Tuning an antibody Fv against an IS200/IS605 family transposase

The target was an IS200/IS605 family transposase from Parasutterella, possibly just one domain of the protein.

Target sequence: MQLSTGSHCVINLKAHLIFVVAYRRKVISSTILERLKEIFADLCLRDQVRPLECSQEEDHVHLLISYPPTICFSNLVRKLKTISSLKICQEFFNQIRRMLWGKRFWTKSYCVI

The binder was an antibody Fv, with each chain, heavy (HC) and light (LC), numbered sequentially rather than by an antibody scheme.

Starting design: VH: QVQLVQSGAEVKETGESLNISCKVSGNTDTGDNISWVRQMPGNGLEWMGRILIGRSDINYRPSFQGHVTISADKSTSTAYLQWRSLKASDTAMYYCARMIFEIDEDTDIIYFYLIWGQGTMVTVSS VL: EIVMTQSPLTLPVTPGAPASISCRSSQSLLFSNGYSYLDWYLQKPGQSPQLLIYLTSKRYSGVPDRFSGSGSGTDFTLKISRVEAEDVGVYYCMQDLDYVDFGQGTRLEIK

Folding the sequences together gives this model.
Amino acid sequence: MQLSTGSHCVINLKAHLIFVVAYRRKVISSTILERLKEIFADLCLRDQVRPLECSQEEDHVHLLISYPPTICFSNLVRKLKTISSLKICQEFFNQIRRMLWGKRFWTKSYCVI
Amino acid sequence: QVQLVQSGAEVKETGESLNISCKVSGNTDTGDNISWVRQMPGNGLEWMGRILIGRSDINYRPSFQGHVTISADKSTSTAYLQWRSLKASDTAMYYCARMIFEIDEDTDIIYFYLIWGQGTMVTVSS
Amino acid sequence: EIVMTQSPLTLPVTPGAPASISCRSSQSLLFSNGYSYLDWYLQKPGQSPQLLIYLTSKRYSGVPDRFSGSGSGTDFTLKISRVEAEDVGVYYCMQDLDYVDFGQGTRLEIK
């Protein structure tokens, strides 16, 4: 294992973020999932986090990221969940308005592995 | 900052066509939900319908269905309200309004509110 | 389509006095999250409407605390604790649970 010795180093840390859709019925279509991938990628890149993979398994969305050691996961996850839910509700208003209106798109919990 | 800029006032005669516009400036990378609202002289606000700019996703209040056409141009971020044949009863102020979605931080509830354009006065003489 | 009914339609008020406006909906605006989707807008003379209150009782940013909203389900109230000259205009309640419907408006006047 090679350790960084300087005050400026490149660290390639990886994590799986797992988000769970809160609503009892599945609301994520393939179109919505593709848009979520775009939103997550944009938000990650703005925080110097590289999105490596994003996939769905039933009501779970898995996001694999490469990140710098300075990242605060709680802030990143809050941003990912908040902005993605707002954009999806706005862009897919007719499809999800009565099912998700006034509810969380994501559960409060998330997993980092 | 998002702004709505509507086309100027119109003075028309019955039977003429009309297309008024609502341009969304300062737009994000998200499609915009634009509503049209009519206010007849001395009367209240009437929601006419909505469109999602960037997708052909339109809803009309039933009483306006077939009487006006709502459309949009994605490349210019502009919504339109159109008449094929104006009637004197179409004399009114017409507002476009953008639906802004937010989360209330205290409750985590998603809601929307309206940000209004300046209005377009349409006067139709018989 | 939800019918929104306001009363009174015209409300003359002495400056500094309180004001109260009622709004009733033909269907419950209460959603399963426990909140009622009822907003209040003010249209000042010659201006576009502006948001005052959302989700029945929450003040929009920059709205003075003399404005308050209350109610639930089908019955809602907007109160102004001390009316000022700048409060003149037409007040509309608006439901946004199922698209949008407006009340007929309440014209606040200084007498």

The site comprised a helical region, roughly target Arg78 to Gln95, and the following loop, rich in arginine and lysine. At the start, the HC lay mainly over the helical part while the LC met the loop. All structures and binding effects here are model predictions, not experimental findings. Each design was compared with the parent sequence, meaning the best one so far.

My read on HC N33I was a probable gain in predicted affinity. In CDR-H1, Asn33 had hydrogen bonded to the backbone of target Gln90, whereas isoleucine packed against both Gln90 and Phe93. Covering that aromatic ring was presumably worth more than the hydrogen bond, even though LC Tyr99 lost its hold on target Phe93 and Asn94. This became the parent sequence.

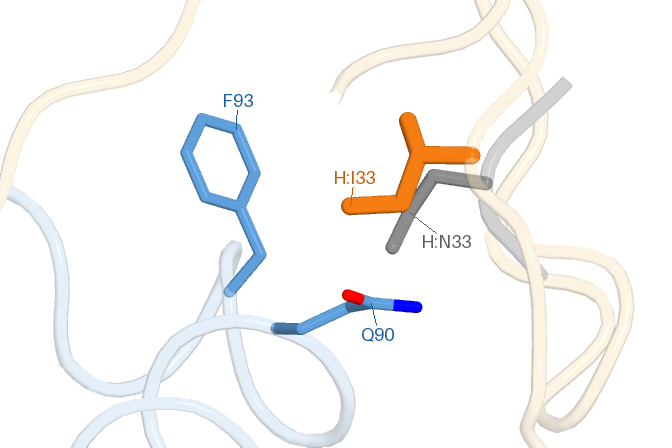
HC N33I beside target Gln90 and Phe93, with the old side chain gray, the new one orange and target residues blue. In every panel, a dashed line is a polar contact in that particular model; only those that persist from model to model count as bonds in the text.

For the design with HC F101N, LC S32Q and LC L97Y, we'd expect weaker binding than the parent's. In CDR-H3, Phe101 had rested on target Cys89, Gln90 and Phe93. Asparagine stayed against Gln90 and hydrogen bonded to the Leu86 backbone, but left the other two. LC Gln32 reached target Arg98 and Trp101, and LC Tyr97 kept the backbone bond to Arg97. The pose shifted, and HC Ile33 also came off Phe93. I suspected the lost hydrophobic cover, though the substitutions couldn't be separated. None was kept.

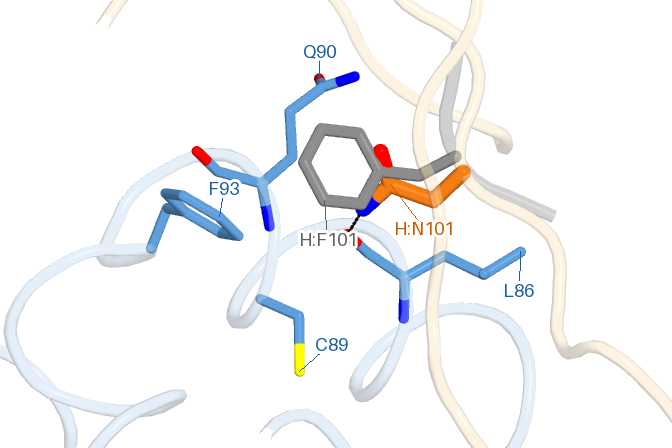
HC F101N with target Leu86, Cys89, Gln90 and Phe93.

Introducing HC D108L, HC I109V and LC F31E raised the predicted affinity. HC Asp108 had only grazed target Arg104 in the parent, while leucine lay against Lys81 and Trp106, whose methylene chain and indole ring suit a greasy partner. HC position 109 moved from target Gly102 to Arg104, and HC Ile110 gained backbone-to-backbone hydrogen bonding with Lys103. In CDR-L1, position 31 traded target Trp101 for Lys103, bringing an acid to a basic loop. The credit belonged to the set, and all three were carried forward.

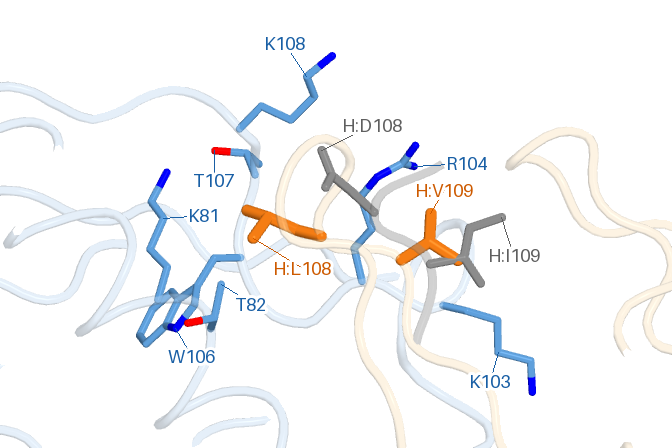
HC D108L and I109V with target Lys81, Thr82, Arg104 and Trp106 among the surrounding residues.

HC T107S, HC L108I and LC N33V together looked like a loss in modelled affinity. Serine preserved the backbone bond from HC position 107 to target Arg104. Ile108, however, left Lys81 and Trp106 for Arg104, Thr107 and Lys108, perhaps because its earlier branch point fitted differently. LC Val33 lost the hydrogen bond that asparagine had made to the backbone of target Gly102. Either change could have hurt, and the parent stayed.

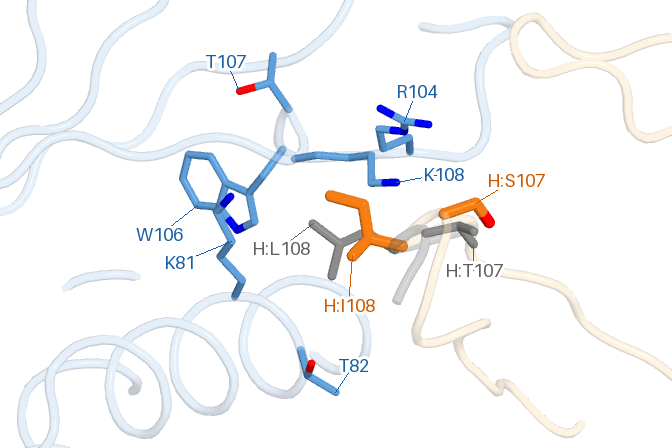
HC L108I and T107S near target Lys81, Arg104, Trp106, Thr107 and Lys108.

With HC L52N, binding was expected to be stronger than the parent's. This CDR-H2 leucine had leaned on target Phe93 and Asn94. Asparagine instead hydrogen bonded to the backbone of Gln90 and Glu91, and nearby HC Asp57 picked up a bond to Gln95. With other side chains already covering Phe93, a small amide that could satisfy exposed backbone was probably more useful here. Asn52 joined the parent sequence.

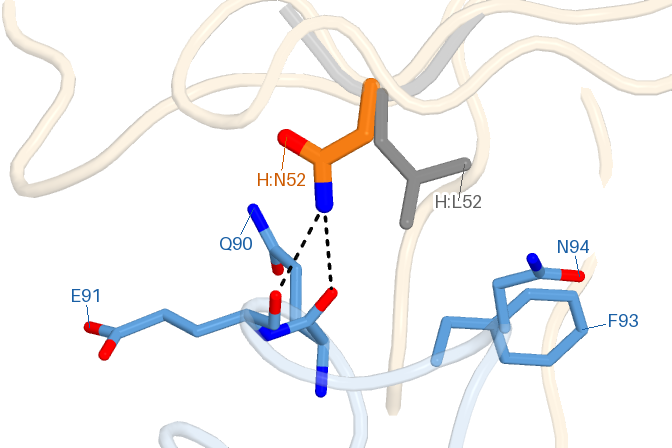
HC L52N with target Gln90, Glu91, Phe93 and Asn94.

Introducing HC L114Y left the predicted affinity about where it was. Neither residue at this CDR-H3 position made steady contact with the target. New polar contacts from LC Asp96 and Leu97 to target Arg97 brought no evident benefit, and the substitution was not adopted.

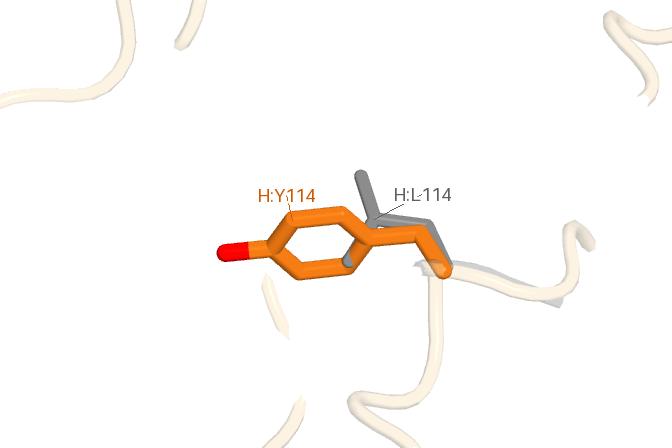
HC L114Y, with no target residue near enough to draw.

My read on HC F112T was probably no real difference in predicted binding. Phe112 in CDR-H3 had touched target Phe93, and threonine made no lasting contact. Meanwhile HC Phe101 gained target Cys89 and LC Ser32 gained Trp101. Either these compensated or the ring had contributed little. The parent kept its phenylalanine.

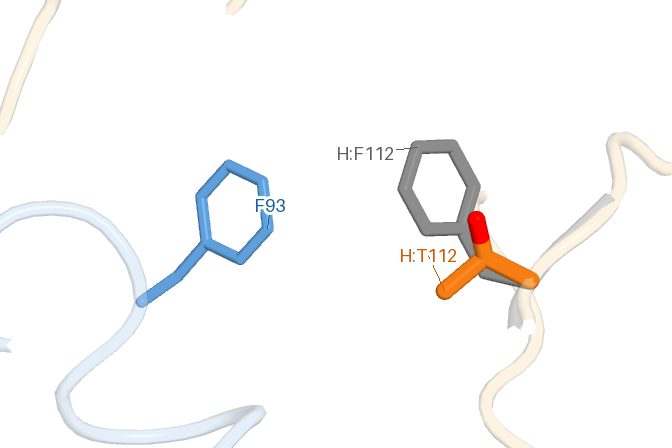
HC F112T and target Phe93.

For HC D57S, HC L108V and LC D98H combined, we'd expect much weaker binding. HC Ser57 lost the hydrogen bond to target Gln95, and the shorter Val108 gave up Lys81 and Trp106, merely brushing Arg104. In CDR-L3, His98 retained the backbone bond to target Arg97 but not the salt bridge to Arg98. Removing two acids from the binder may also have suited this basic site poorly. With several regions loosened at once, no single cause stood out, and the design was dropped.

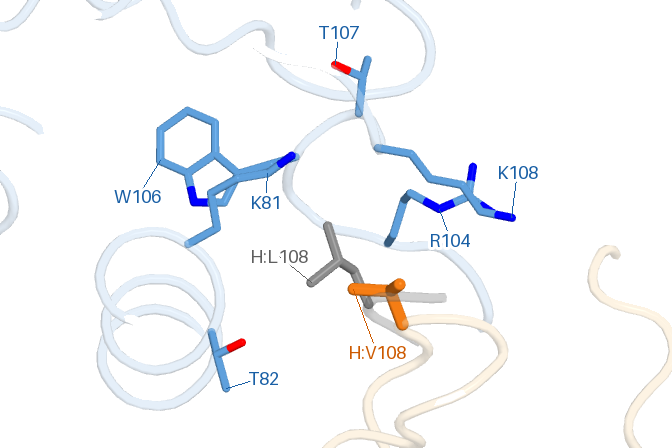
HC L108V near target Lys81, Thr82, Arg104 and Trp106.

Introducing HC I103A, HC L108D and LC E31F sharply lowered the predicted affinity. HC Ile103 had sat on target Thr82 and Leu86, which alanine could hardly reach. The other two substitutions restored starting residues: HC Asp108 again only skimmed target Arg104, and LC Phe31 left Lys103 for Trp101 and Gly102. CDR-H3 had shed nonpolar contact at two places along the helix, a plausible reason for the loss. The parent was retained.

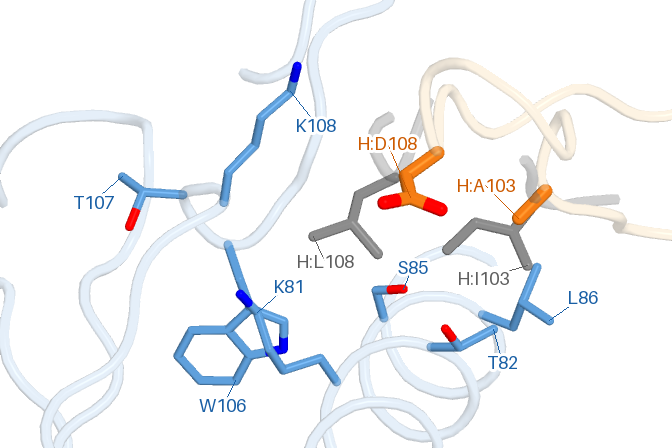
HC L108D and I103A with target Lys81, Thr82, Leu86 and Trp106 among the residues shown.

HC R55G read as a likely loss in computed affinity. In CDR-H2, Arg55 had lain against target Phe92, a pairing that suits arginine's long chain and flat guanidinium group. Glycine offered nothing in its place, and the bond from HC Asp57 to target Gln95 disappeared too, so added loop flexibility may have contributed. Arg55 stayed.

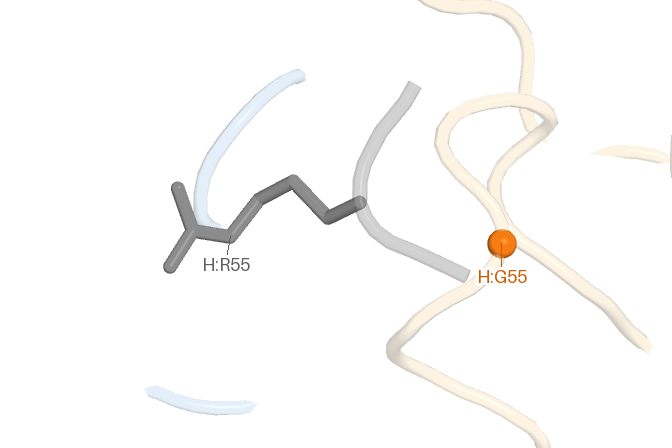
HC R55G, with the old binder laid onto the new pose and no target residue close enough to draw.

The design carrying HC D29G, I33V and F101Y was expected to bind far more weakly than the parent. Gly29 removed an acid close to target Glu91, which should have eased repulsion but may have loosened CDR-H1. Val33 held target Phe93 but lost Gln90. Tyr101 kept both, though it brought a hydroxyl to a largely nonpolar patch, and HC Phe112 slipped off Phe93. These modest contact changes didn't fully explain so large a drop, and none of the substitutions was kept.

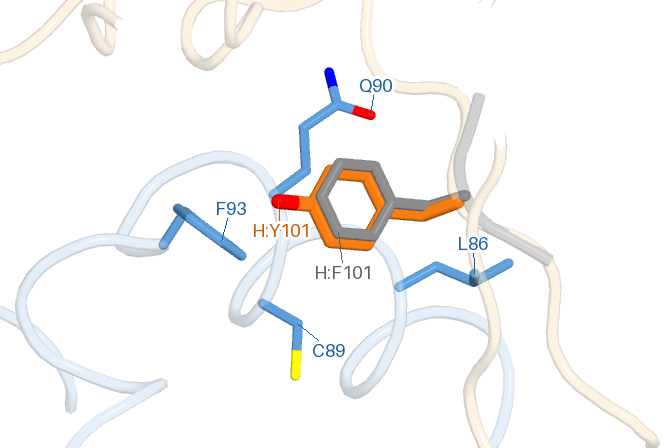
HC F101Y with target Leu86, Cys89, Gln90 and Phe93.

Introducing LC D98Q kept the predicted affinity on par with the parent's. Glutamine lost the salt bridge to target Arg98 and the backbone bond to Arg97, while LC Asp96 formed both kinds of interaction with Arg97. The neighboring acid may have stood in, suggesting that losing this salt bridge was not the main trouble in the design containing D98H. The parent was unchanged.

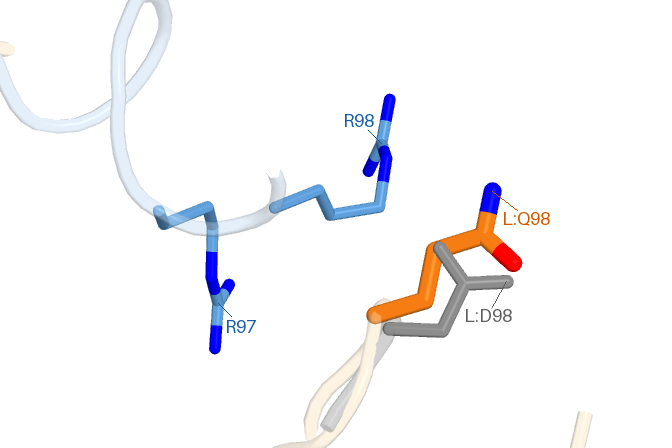
LC D98Q with target Arg97 and Arg98.

My read on HC F101M, I103T and I110L was a probable drop in predicted affinity. Met101 added target Leu86 and Cys89 to its partners, and Thr103 still met Thr82 and Leu86, though with a more polar side chain. Leu110 kept Cys89 and the backbone pairing with Lys103 but left Ser85, and HC Leu108 came off target Trp106. Flexible methionine and smaller threonine may have fitted less snugly despite reaching the same surface. The set was discarded.

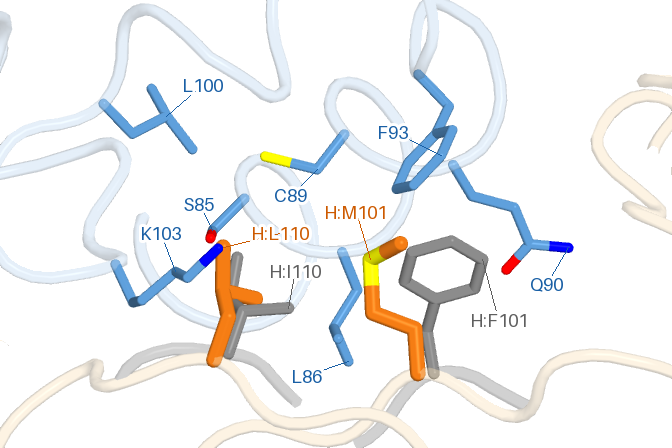
HC I110L and F101M with target Ser85, Leu86, Cys89, Gln90, Phe93 and Lys103 among the residues shown.

For HC N52H, D57H and I110P, we'd expect binding far below the parent's. His52 maintained the bonds to the backbone of target Gln90 and Glu91, but His57 lost Gln95. Pro110 left Ser85 and Cys89 and no longer paired with the Lys103 backbone. Proline lacks an amide hydrogen and restricts loop shape, which made it my main suspect, although it was not tested alone. The parent stood.

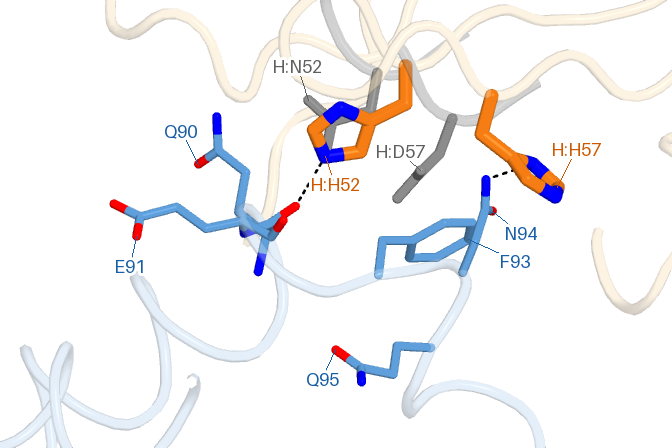
HC N52H and D57H with target Gln90, Glu91, Phe93, Asn94 and Gln95.

Introducing HC E102A lowered the predicted affinity. Both glutamate and alanine made only glancing contact with target Leu86, so the contacts didn't explain it. The acid might have supported the shape of CDR-H3 or complemented the site's positive charge from a distance. Glu102 was retained.

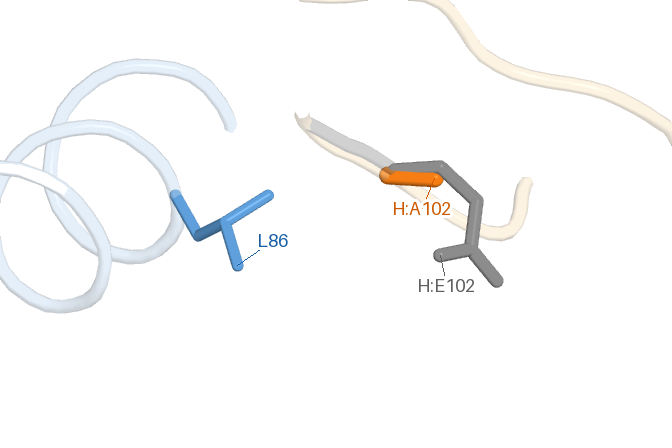
HC E102A beside target Leu86.

The best design overall carried HC N33I, L52N, D108L and I109V with LC F31E. It was predicted to bind far better than the start, with a confidently modelled interface.

Final design: VH: QVQLVQSGAEVKETGESLNISCKVSGNTDTGDIISWVRQMPGNGLEWMGRINIGRSDINYRPSFQGHVTISADKSTSTAYLQWRSLKASDTAMYYCARMIFEIDEDTLVIYFYLIWGQGTMVTVSS VL: EIVMTQSPLTLPVTPGAPASISCRSSQSLLESNGYSYLDWYLQKPGQSPQLLIYLTSKRYSGVPDRFSGSGSGTDFTLKISRVEAEDVGVYYCMQDLDYVDFGQGTRLEIK

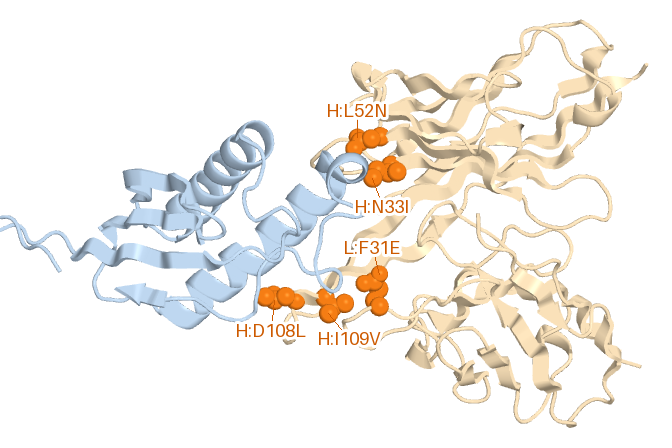
The whole final complex, with the target pale blue, the binder pale orange and side chains that differ from the start as orange spheres.

Taken together, the predictions favored hydrophobic cover along the target helix: HC Ile33 and Phe101 over Gln90 and Phe93, Ile103 over Thr82 and Leu86, Ile110 over Ser85 and Cys89, and Leu108 against Lys81 and Trp106. Near the helix end, they favored HC Asn52 bonding to backbone, Arg55 against Phe92 and Asp57 reaching Gln95. Along the basic loop, the preferred design used backbone hydrogen bonds from HC Ile110 and to target Gly102 from LC Asn33, with LC Glu31 beside Lys103. Single substitutions supported HC Ile33, Asn52, Arg55 and Glu102 directly, while the other preferences rested on combined changes. HC positions 112 and 114 and LC position 98 tolerated the replacements tried alone. The predictions argued against stripping the side chains at HC 55 or 102 and, less directly, against smaller or more polar residues at the hydrophobic positions, swapping out HC Phe101 or Leu108 even for close relatives, and proline at HC 110.